Target, the FAD-binding FR-type domain of the putative toluene-4-sulfonate monooxygenase system reductase subunit TsaB2 from Comamonas testosteroni: DVPVTVAAVRAVARDVLALELRHANGQPLPGASAGAHIDLALPNGLVRQYSLVNATGQATMDCYQVAVGWDANSRGGSVWIHEKLKVGQALRVSAPRNLFEMA

Starting binder, a 68-residue minibinder: LAEFRFRSSQHRAEYALLVVNQLEKIRAGEPVDEAVVAQVEDVGSRVVGDDEGVRVFRERVEELRRLR

A model of the two together, with the target as the first chain:
Amino acid sequence: DVPVTVAAVRAVARDVLALELRHANGQPLPGASAGAHIDLALPNGLVRQYSLVNATGQATMDCYQVAVGWDANSRGGSVWIHEKLKVGQALRVSAPRNLFEMA
Amino acid sequence: LAEFRFRSSQHRAEYALLVVNQLEKIRAGEPVDEAVVAQVEDVGSRVVGDDEGVRVFRERVEELRRLR
Repeated sequence: DVPVTVAAVRAVARDVLALELRHANGQPLPGASAGAHIDLALPNGLVRQYSLVNATGQATMDCYQVAVGWDANSRGGSVWIHEKLKVGQALRVSAPRNLFEMA
Repeated sequence: LAEFRFRSSQHRAEYALLVVNQLEKIRAGEPVDEAVVAQVEDVGSRVVGDDEGVRVFRERVEELRRLR
């Protein structure tokens, strides 16, 4: 997995937060093709999958951007992110994965 | 039902972020990013099913392209 820090948290719509994740050490992040997702490991022990909205086929990326919607029936990852997550939070993520590449 | 709403809500969240990011950049004078436009179309039409929203987004992109 990859150590990251939350560099920014922005409300982009009602019920939607955008997270910007950067490598904790300032290094480039592994790149990804469109449609890739990561596993985001939260400090509460939960792991949630989020698509990288800024992945376009780059070999490396400066940051990962993910959208987190609110699920009122969730007592887990998305609720924690909306209620507890702050800029500066250290997190761990998987390298990006796709089911298959698009031709 | 509630589980389906959760999945749909996350897909709409992804779409919202793609749209907001690109429109903010265009409003700030940055050039249109064609890779992002392709992502908006793919997520908006194929996954979210918001064909009208995708058309509106494309119209705004084209308008700004002409002004640039």

The site lay across the target's strands and adjoining loops, and the binder began by covering it with helix 1. In the middle, binder A13, L17, L18 and V20 met a nonpolar patch formed by target V12, V16, A18, V53, V66 and A67. At one end, binder S9 and Q10 hydrogen-bonded to the target backbone. Further along, binder E14 and N21 hydrogen-bonded to target S51 and Q65, respectively, and binder E24 formed a salt bridge with target R10.

All structures and outcomes here were computed, and none was confirmed by experiment. Every change was made in the binder, and each design was compared with its parent sequence, the best one up to that point.

## Design 1: R5N, Q10V

The predicted effect of R5N with Q10V on binding was a reduction, so the parent sequence stayed. Binder Q10 had rested against target Y50 and hydrogen-bonded to the backbone of target A67 and G69, while R5, in the binder's opening loop, only grazed target N73. The variant could not be placed reliably. Valine cannot make those side-chain hydrogen bonds, a plausible cause, although the two changes were not separated.

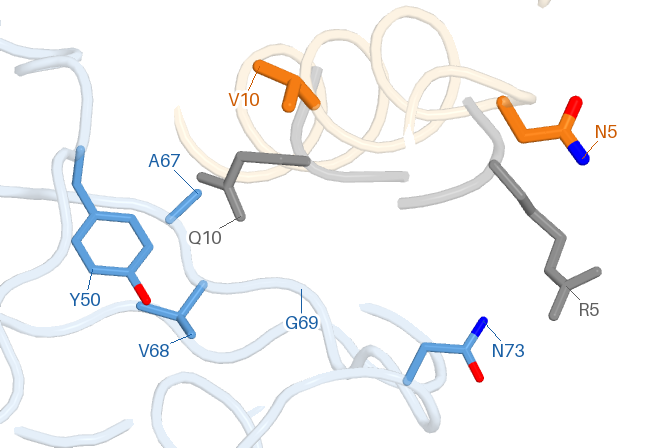
Q10V and R5N with target Y50, A67, V68, G69 and N73, showing old side chains in gray, new ones in orange and target residues in blue. The close-ups each come from a single predicted structure, whose polar contacts are dashed; the discussion ignores those that don't recur across predictions.

## Design 2: L17F

The modelled interaction between the target and the L17F variant suffered. Binder L17 had sat mid-helix among target A18, V53, V66 and A67. No dependable arrangement emerged with phenylalanine, whose larger, rigid ring probably did not fit that space. Leucine stayed.

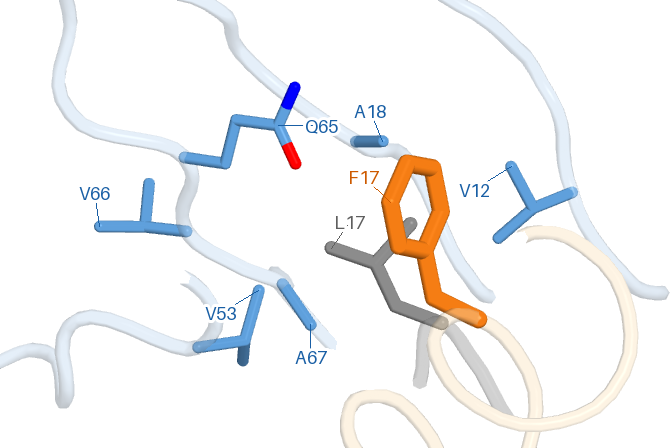
L17F, laid onto the parent's pose, with target V12, A18, V53, Q65, V66 and A67.

## Design 3: F6H, A35Q

What F6H with A35Q did to predicted binding was essentially nothing. Binder loop residue F6 had leaned on target D71, and histidine kept that contact and added a hydrogen bond. Such a bond may gain little where water competes for it. Binder position 35, in helix 2, had no lasting contact either way. Neither change was kept.

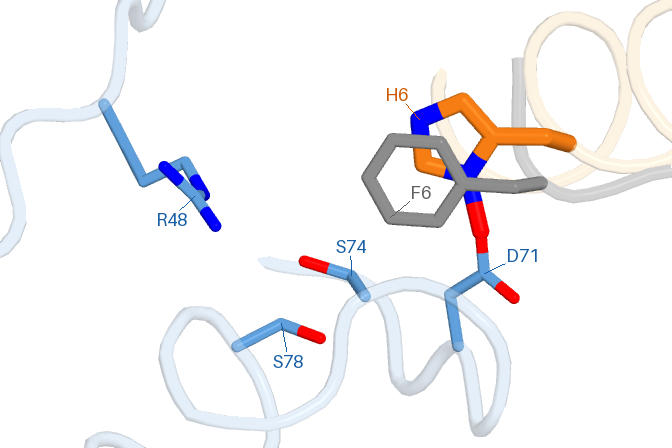
F6H with target R48, D71, S74 and S78.

## Design 4: V20W, Q39Y

V20W with Q39Y versus the parent sequence: predicted equivalent, and not kept. In helix 1, tryptophan retained valine's contact with target V12 and also reached target R10. However, binder E24 lost its salt bridge to that arginine, and binder S9 its hydrogen bond to the target W70 backbone, so gains and losses may have cancelled. Binder Y39, in helix 2, only brushed target A34.

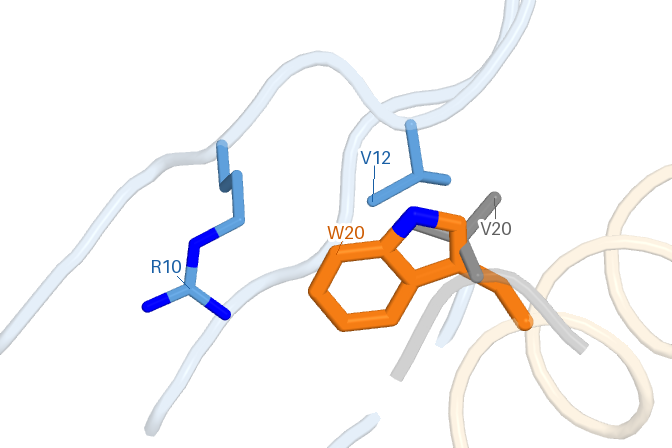
V20W with target R10 and V12.

## Design 5: R5E, F6I

The computed effect of R5E with F6I on binding was neutral. The binder loop gave up its contacts with target N73 and D71, and binder S9 lost its bond to target W70. This suggested that these peripheral contacts contributed little. The parent sequence stood.

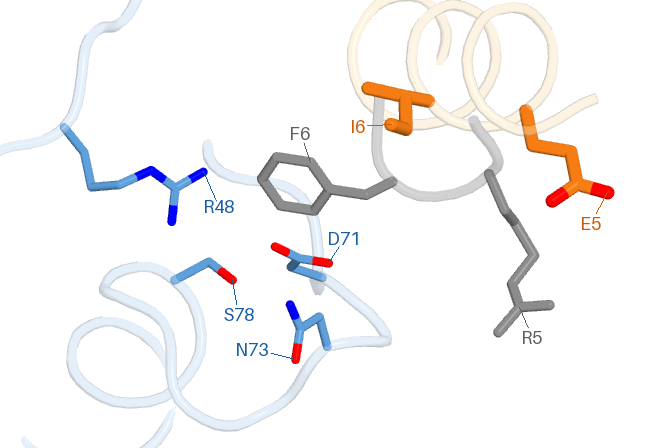
F6I and R5E with target R48, D71, N73 and S78.

## Design 6: A13Y, L17F

The predicted interaction suffered with A13Y and L17F, and both were dropped. Binder A13 had tucked its methyl group against target V16 and A67, one helical turn from binder L17. The variant's placement was uncertain. Two aromatic rings probably crowded this close-fitting face, but L17F had already ranked worse alone, so the tyrosine's share was unknown.

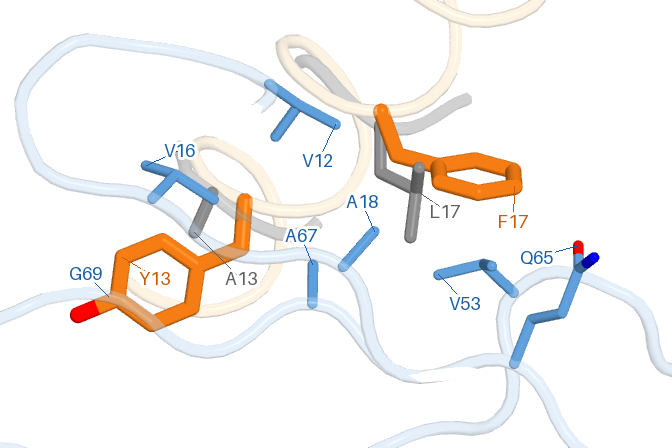
L17F and A13Y with target V12, V16, A18, V53, Q65, A67 and G69.

## Design 7: Q10F, V56E

What Q10F with V56E did to predicted binding was improve it, and this design became the parent sequence. In binder helix 3, V56 had made no lasting contact, whereas E56 lay against target A13 and hydrogen-bonded to the backbone of target R14. The binder shifted, and its E52 formed a salt bridge with that same arginine.

Binder F10 kept none of glutamine's contacts, and binder S9 lost its bond to target W70. The new hold through helix 3 may have outweighed those losses, though this design did not separate the changes.

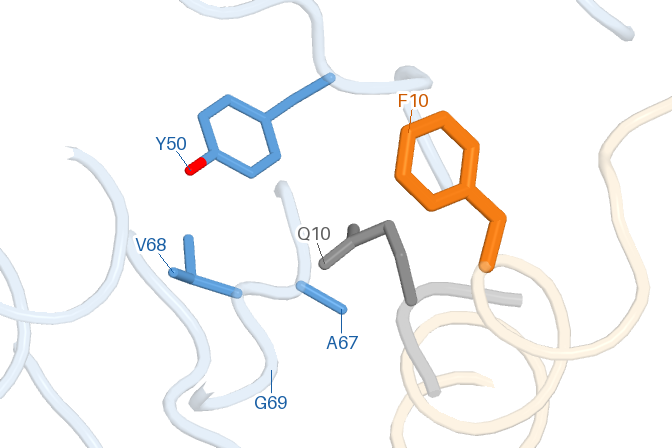
Q10F with target Y50, A67, V68 and G69.

## Design 8: F4P, E56I

F4P with E56I versus the parent sequence: predicted far worse, and discarded. No trustworthy complex was obtained. Isoleucine cannot reproduce the side-chain hydrogen bond from binder E56 to the target R14 backbone, which may account for the drop. Binder F4 had no persistent contact, but proline could also have altered its loop.

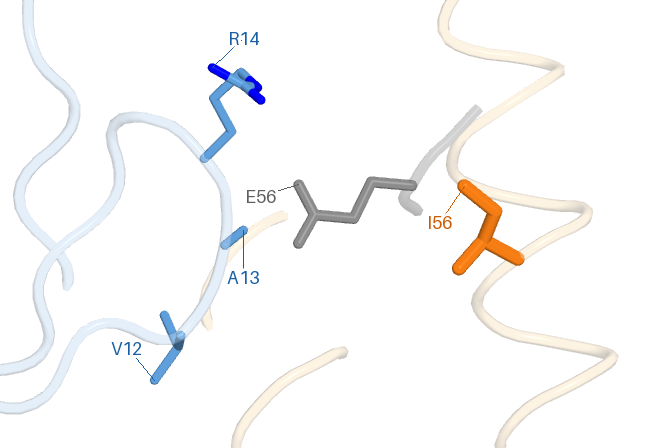
E56I, laid onto the parent's pose, with target V12, A13 and R14.

## Design 9: E52P

The predicted effect of E52P on binding was an improvement, and it was carried forward. Proline gave up the salt bridge with target R14 but still lay against that residue. Elsewhere, binder S9 regained its bond to target W70 and binder F10 settled against target G69 and S78, while binder L17 lost touch with target Q65 and binder N21 lost a hydrogen bond to target R10. Proline often suits the start of a helix, so it may have steadied helix 3 and adjusted how the binder sat.

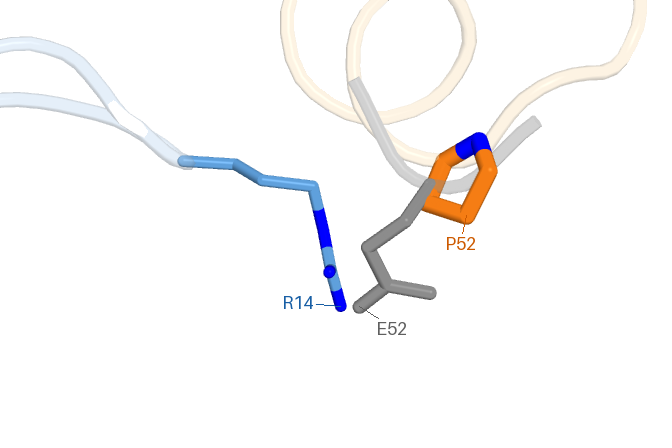
E52P with target R14.

## Design 10: F10M, R12I

The modelled interaction suffered badly with F10M and R12I, and neither was kept. Binder F10 had touched target G69 and S78, and binder R12 had hydrogen-bonded to the target R14 backbone. Neither replacement in helix 1 held a contact, and binder S9 lost its bond too. Losing the arginine's reach to the target loop may have mattered, but its part was not isolated.

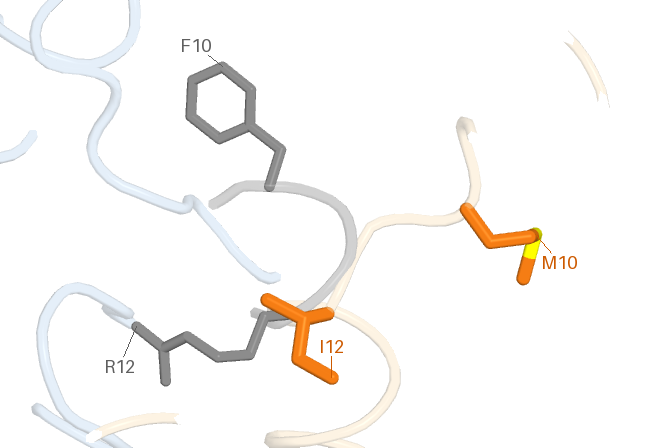
F10M and R12I, with the old binder laid onto the new pose and no target residue near enough to draw.

## Design 11: E14Y, P52Q

What E14Y with P52Q did to predicted binding was reduce it, so the parent sequence stayed. In helix 1, tyrosine extended glutamate's contact with target S51 to V53 and M102, while binder Q52 only skimmed target R14. Binder R12 gained a salt bridge with target D15, and binder N21 a hydrogen bond to target R10, but binder S9 and F10 lost their contacts. Much of this reversed the rearrangement in design 9, hinting at the loss of proline without excluding the tyrosine.

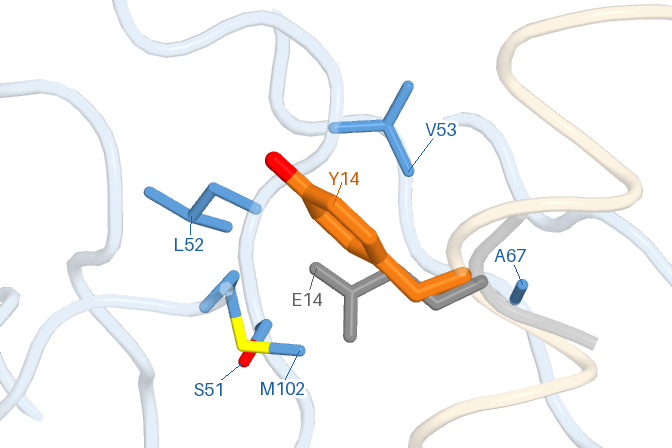
E14Y with target S51, L52, V53, A67 and M102.

## Design 12: E24Q

E24Q versus the parent sequence: predicted worse, and not kept. Late in helix 1, the salt bridge with target R10 became a hydrogen bond from a neutral side chain. Glutamine is almost the same size as glutamate, so the negative charge was probably what mattered.

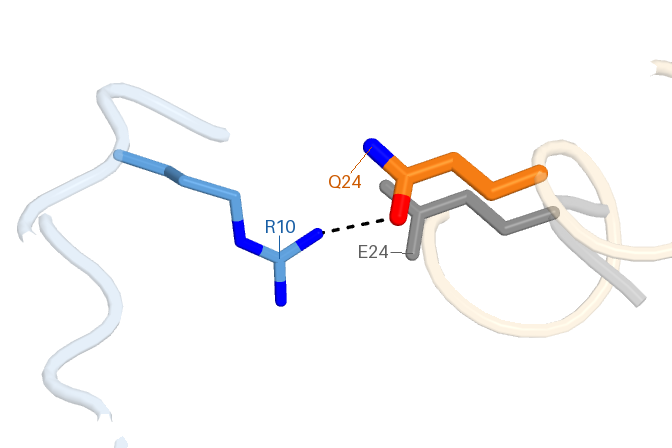
E24Q with target R10.

## Design 13: L18Y, E24I

The computed effect of L18Y with E24I on binding was a large reduction, and both were discarded. The variant had no reliable placement. Isoleucine removed the charge facing target R10, and tyrosine put a bulkier, more polar group where binder L18 had met target V53. Either or both could have contributed.

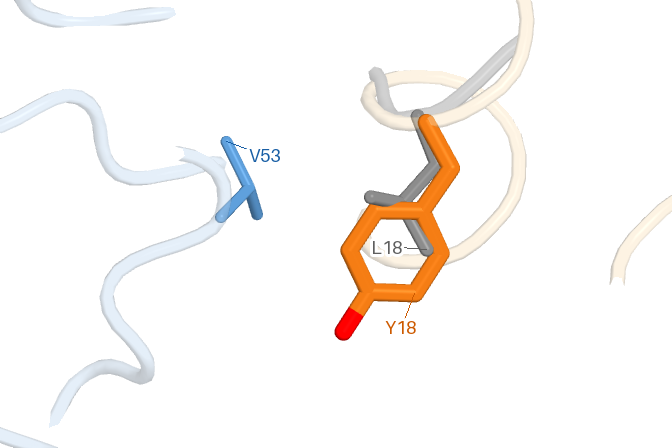
L18Y, laid onto the parent's pose, with target V53.

## Design 14: S45R

The predicted interaction between the target and the S45R variant suffered, and serine stayed. Neither residue at this helix 2 position made a sustained target contact. Binder S9 lost its bond to target W70, but that had also happened in neutral designs, so the contacts did not explain the result.

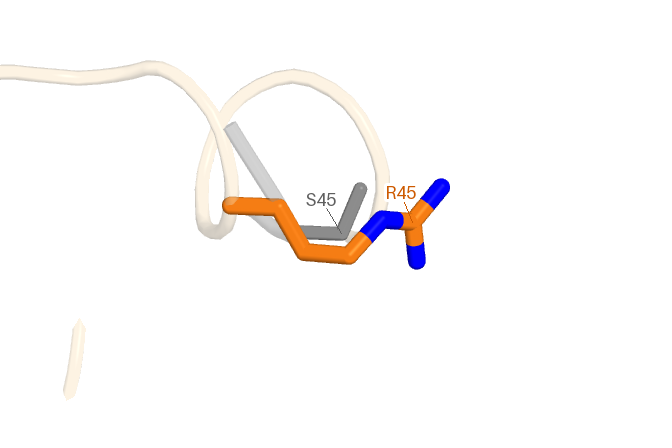
S45R, with no target residue near enough to draw.

## Design 15: F10L, L17F

What F10L with L17F did to predicted binding was reduce it sharply, and neither was kept. Binder L17 had been nestled among target V12, A18, V53 and A67, and binder F10 against target G69 and S78. As in the earlier designs with L17F, the complex was poorly defined. Crowding at binder position 17 again seemed likely, with an unknown contribution from F10L.

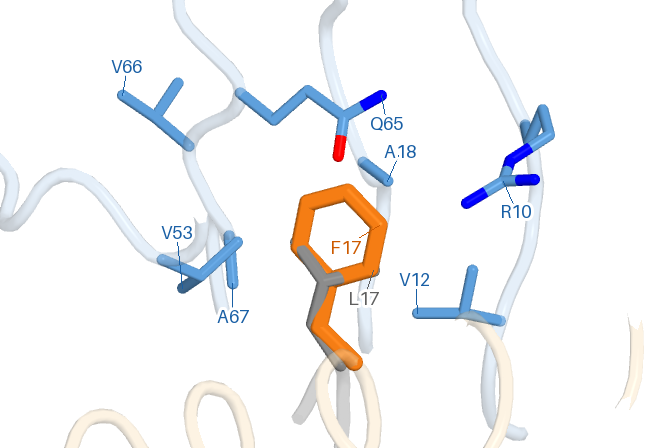
L17F with target R10, V12, A18, V53, Q65, V66 and A67.

## Design 16: E24I, E56Y

E24I with E56Y versus the parent sequence: predicted far worse, and dropped. The changes removed the carboxylate paired with target R10 and the one bonded to the target R14 backbone. The variant could not be positioned with confidence. Both glutamates were plausibly anchors, although their shares could not be separated.

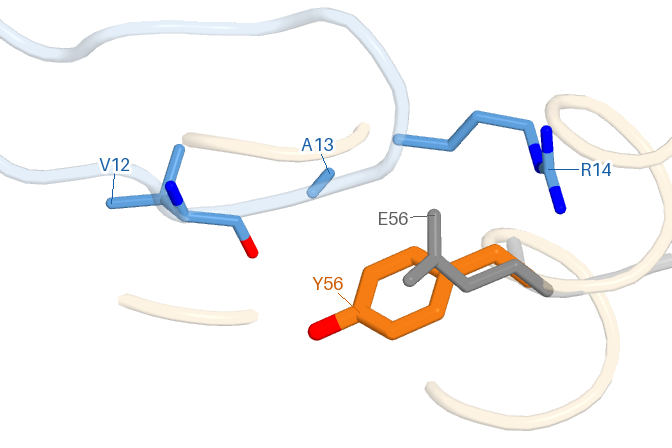
E56Y, laid onto the parent's pose, with target V12, A13 and R14.

## Design 17: I26R

The predicted effect of I26R on binding was neutral, and the parent sequence stood. Neither isoleucine nor arginine engaged the target from this helix 1 position, which probably explained the tolerance for such different chemistry.

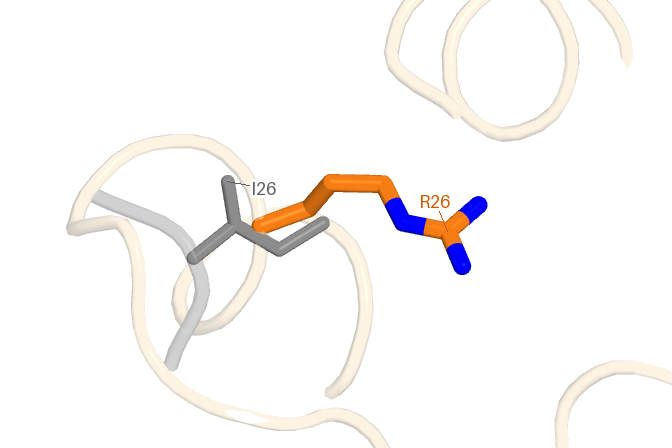
I26R, with no target residue close enough to show.

## Design 18: R60F

The modelled interaction was essentially unaffected by R60F, which was not kept. In helix 3, binder R60 had hydrogen-bonded to the target V12 backbone. Phenylalanine instead rested on target A13, and binder N21 gained a hydrogen bond to target R10, apparently an even trade.

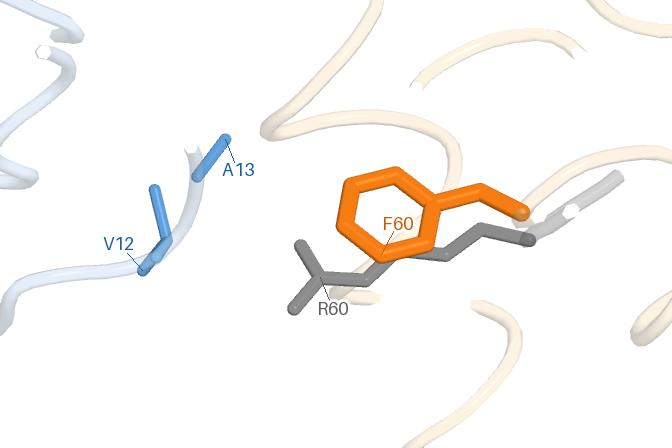
R60F with target V12 and A13.

## Design 19: F10Q, I26R

What F10Q with I26R did to predicted binding was improve it greatly, and both were kept. Where binder F10 had touched target G69 and S78, the restored glutamine lay against target Y50 and hydrogen-bonded to the backbone of target A67 and G69. Binder A13 lost its contact with target A67, and binder R26 made no lasting contact.

Because I26R alone had been neutral in the same parent sequence, the gain most likely came from F10Q. An amide can both donate and accept hydrogen bonds at an exposed strand backbone, which a phenyl ring cannot match. In hindsight, this also pointed to V56E as the helpful change in design 7.

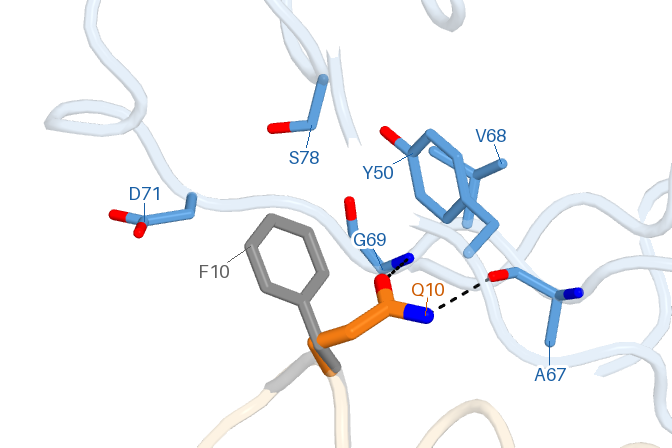
F10Q with target Y50, A67, V68, G69, D71 and S78.

## The resulting binder

Design 19 was the best overall, with far better predicted binding than the start, from which it differed by I26R, E52P and V56E.

Final sequence: LAEFRFRSSQHRAEYALLVVNQLEKRRAGEPVDEAVVAQVEDVGSRVVGDDPGVREFRERVEELRRLR

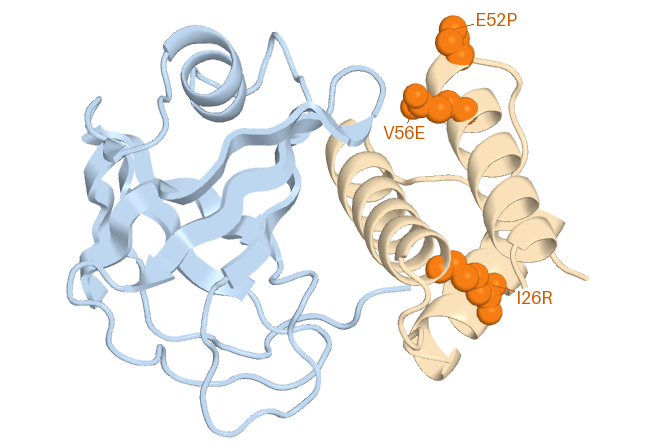
The whole final complex, with the target in pale blue, the binder in pale orange and the side chains that differ from the start as orange spheres.

## What the predictions favored

The predictions favored a helix with a compact nonpolar middle and polar anchors at both ends. Binder A13, L17, L18 and V20 covered the patch around target V12, V16, A18, V53 and A67, with leucine preferred over phenylalanine at 17. Binder position 10 did best with glutamine, bonded to the backbone of target A67 and G69, and position 24 with a negative charge facing target R10. Binder S9, R12, E14 and N21 added hydrogen bonds, though none of them was changed alone.

A second hold, from helix 3 onto target A13 and R14, was also favored, with proline at binder position 52 and glutamate at 56. Binder positions 5, 6, 20, 26, 35, 39 and 60 each tolerated a substitution without predicted gain, so extra contacts alone were not enough.

The predictions argued against phenylalanine at binder position 17, a nonpolar replacement for Q10, loss of charge at 24 and, for unclear reasons, arginine at 45. On weaker evidence from paired changes, they also disfavored tyrosine at binder positions 13, 14 or 18, isoleucine at 12, and isoleucine or tyrosine in place of E56.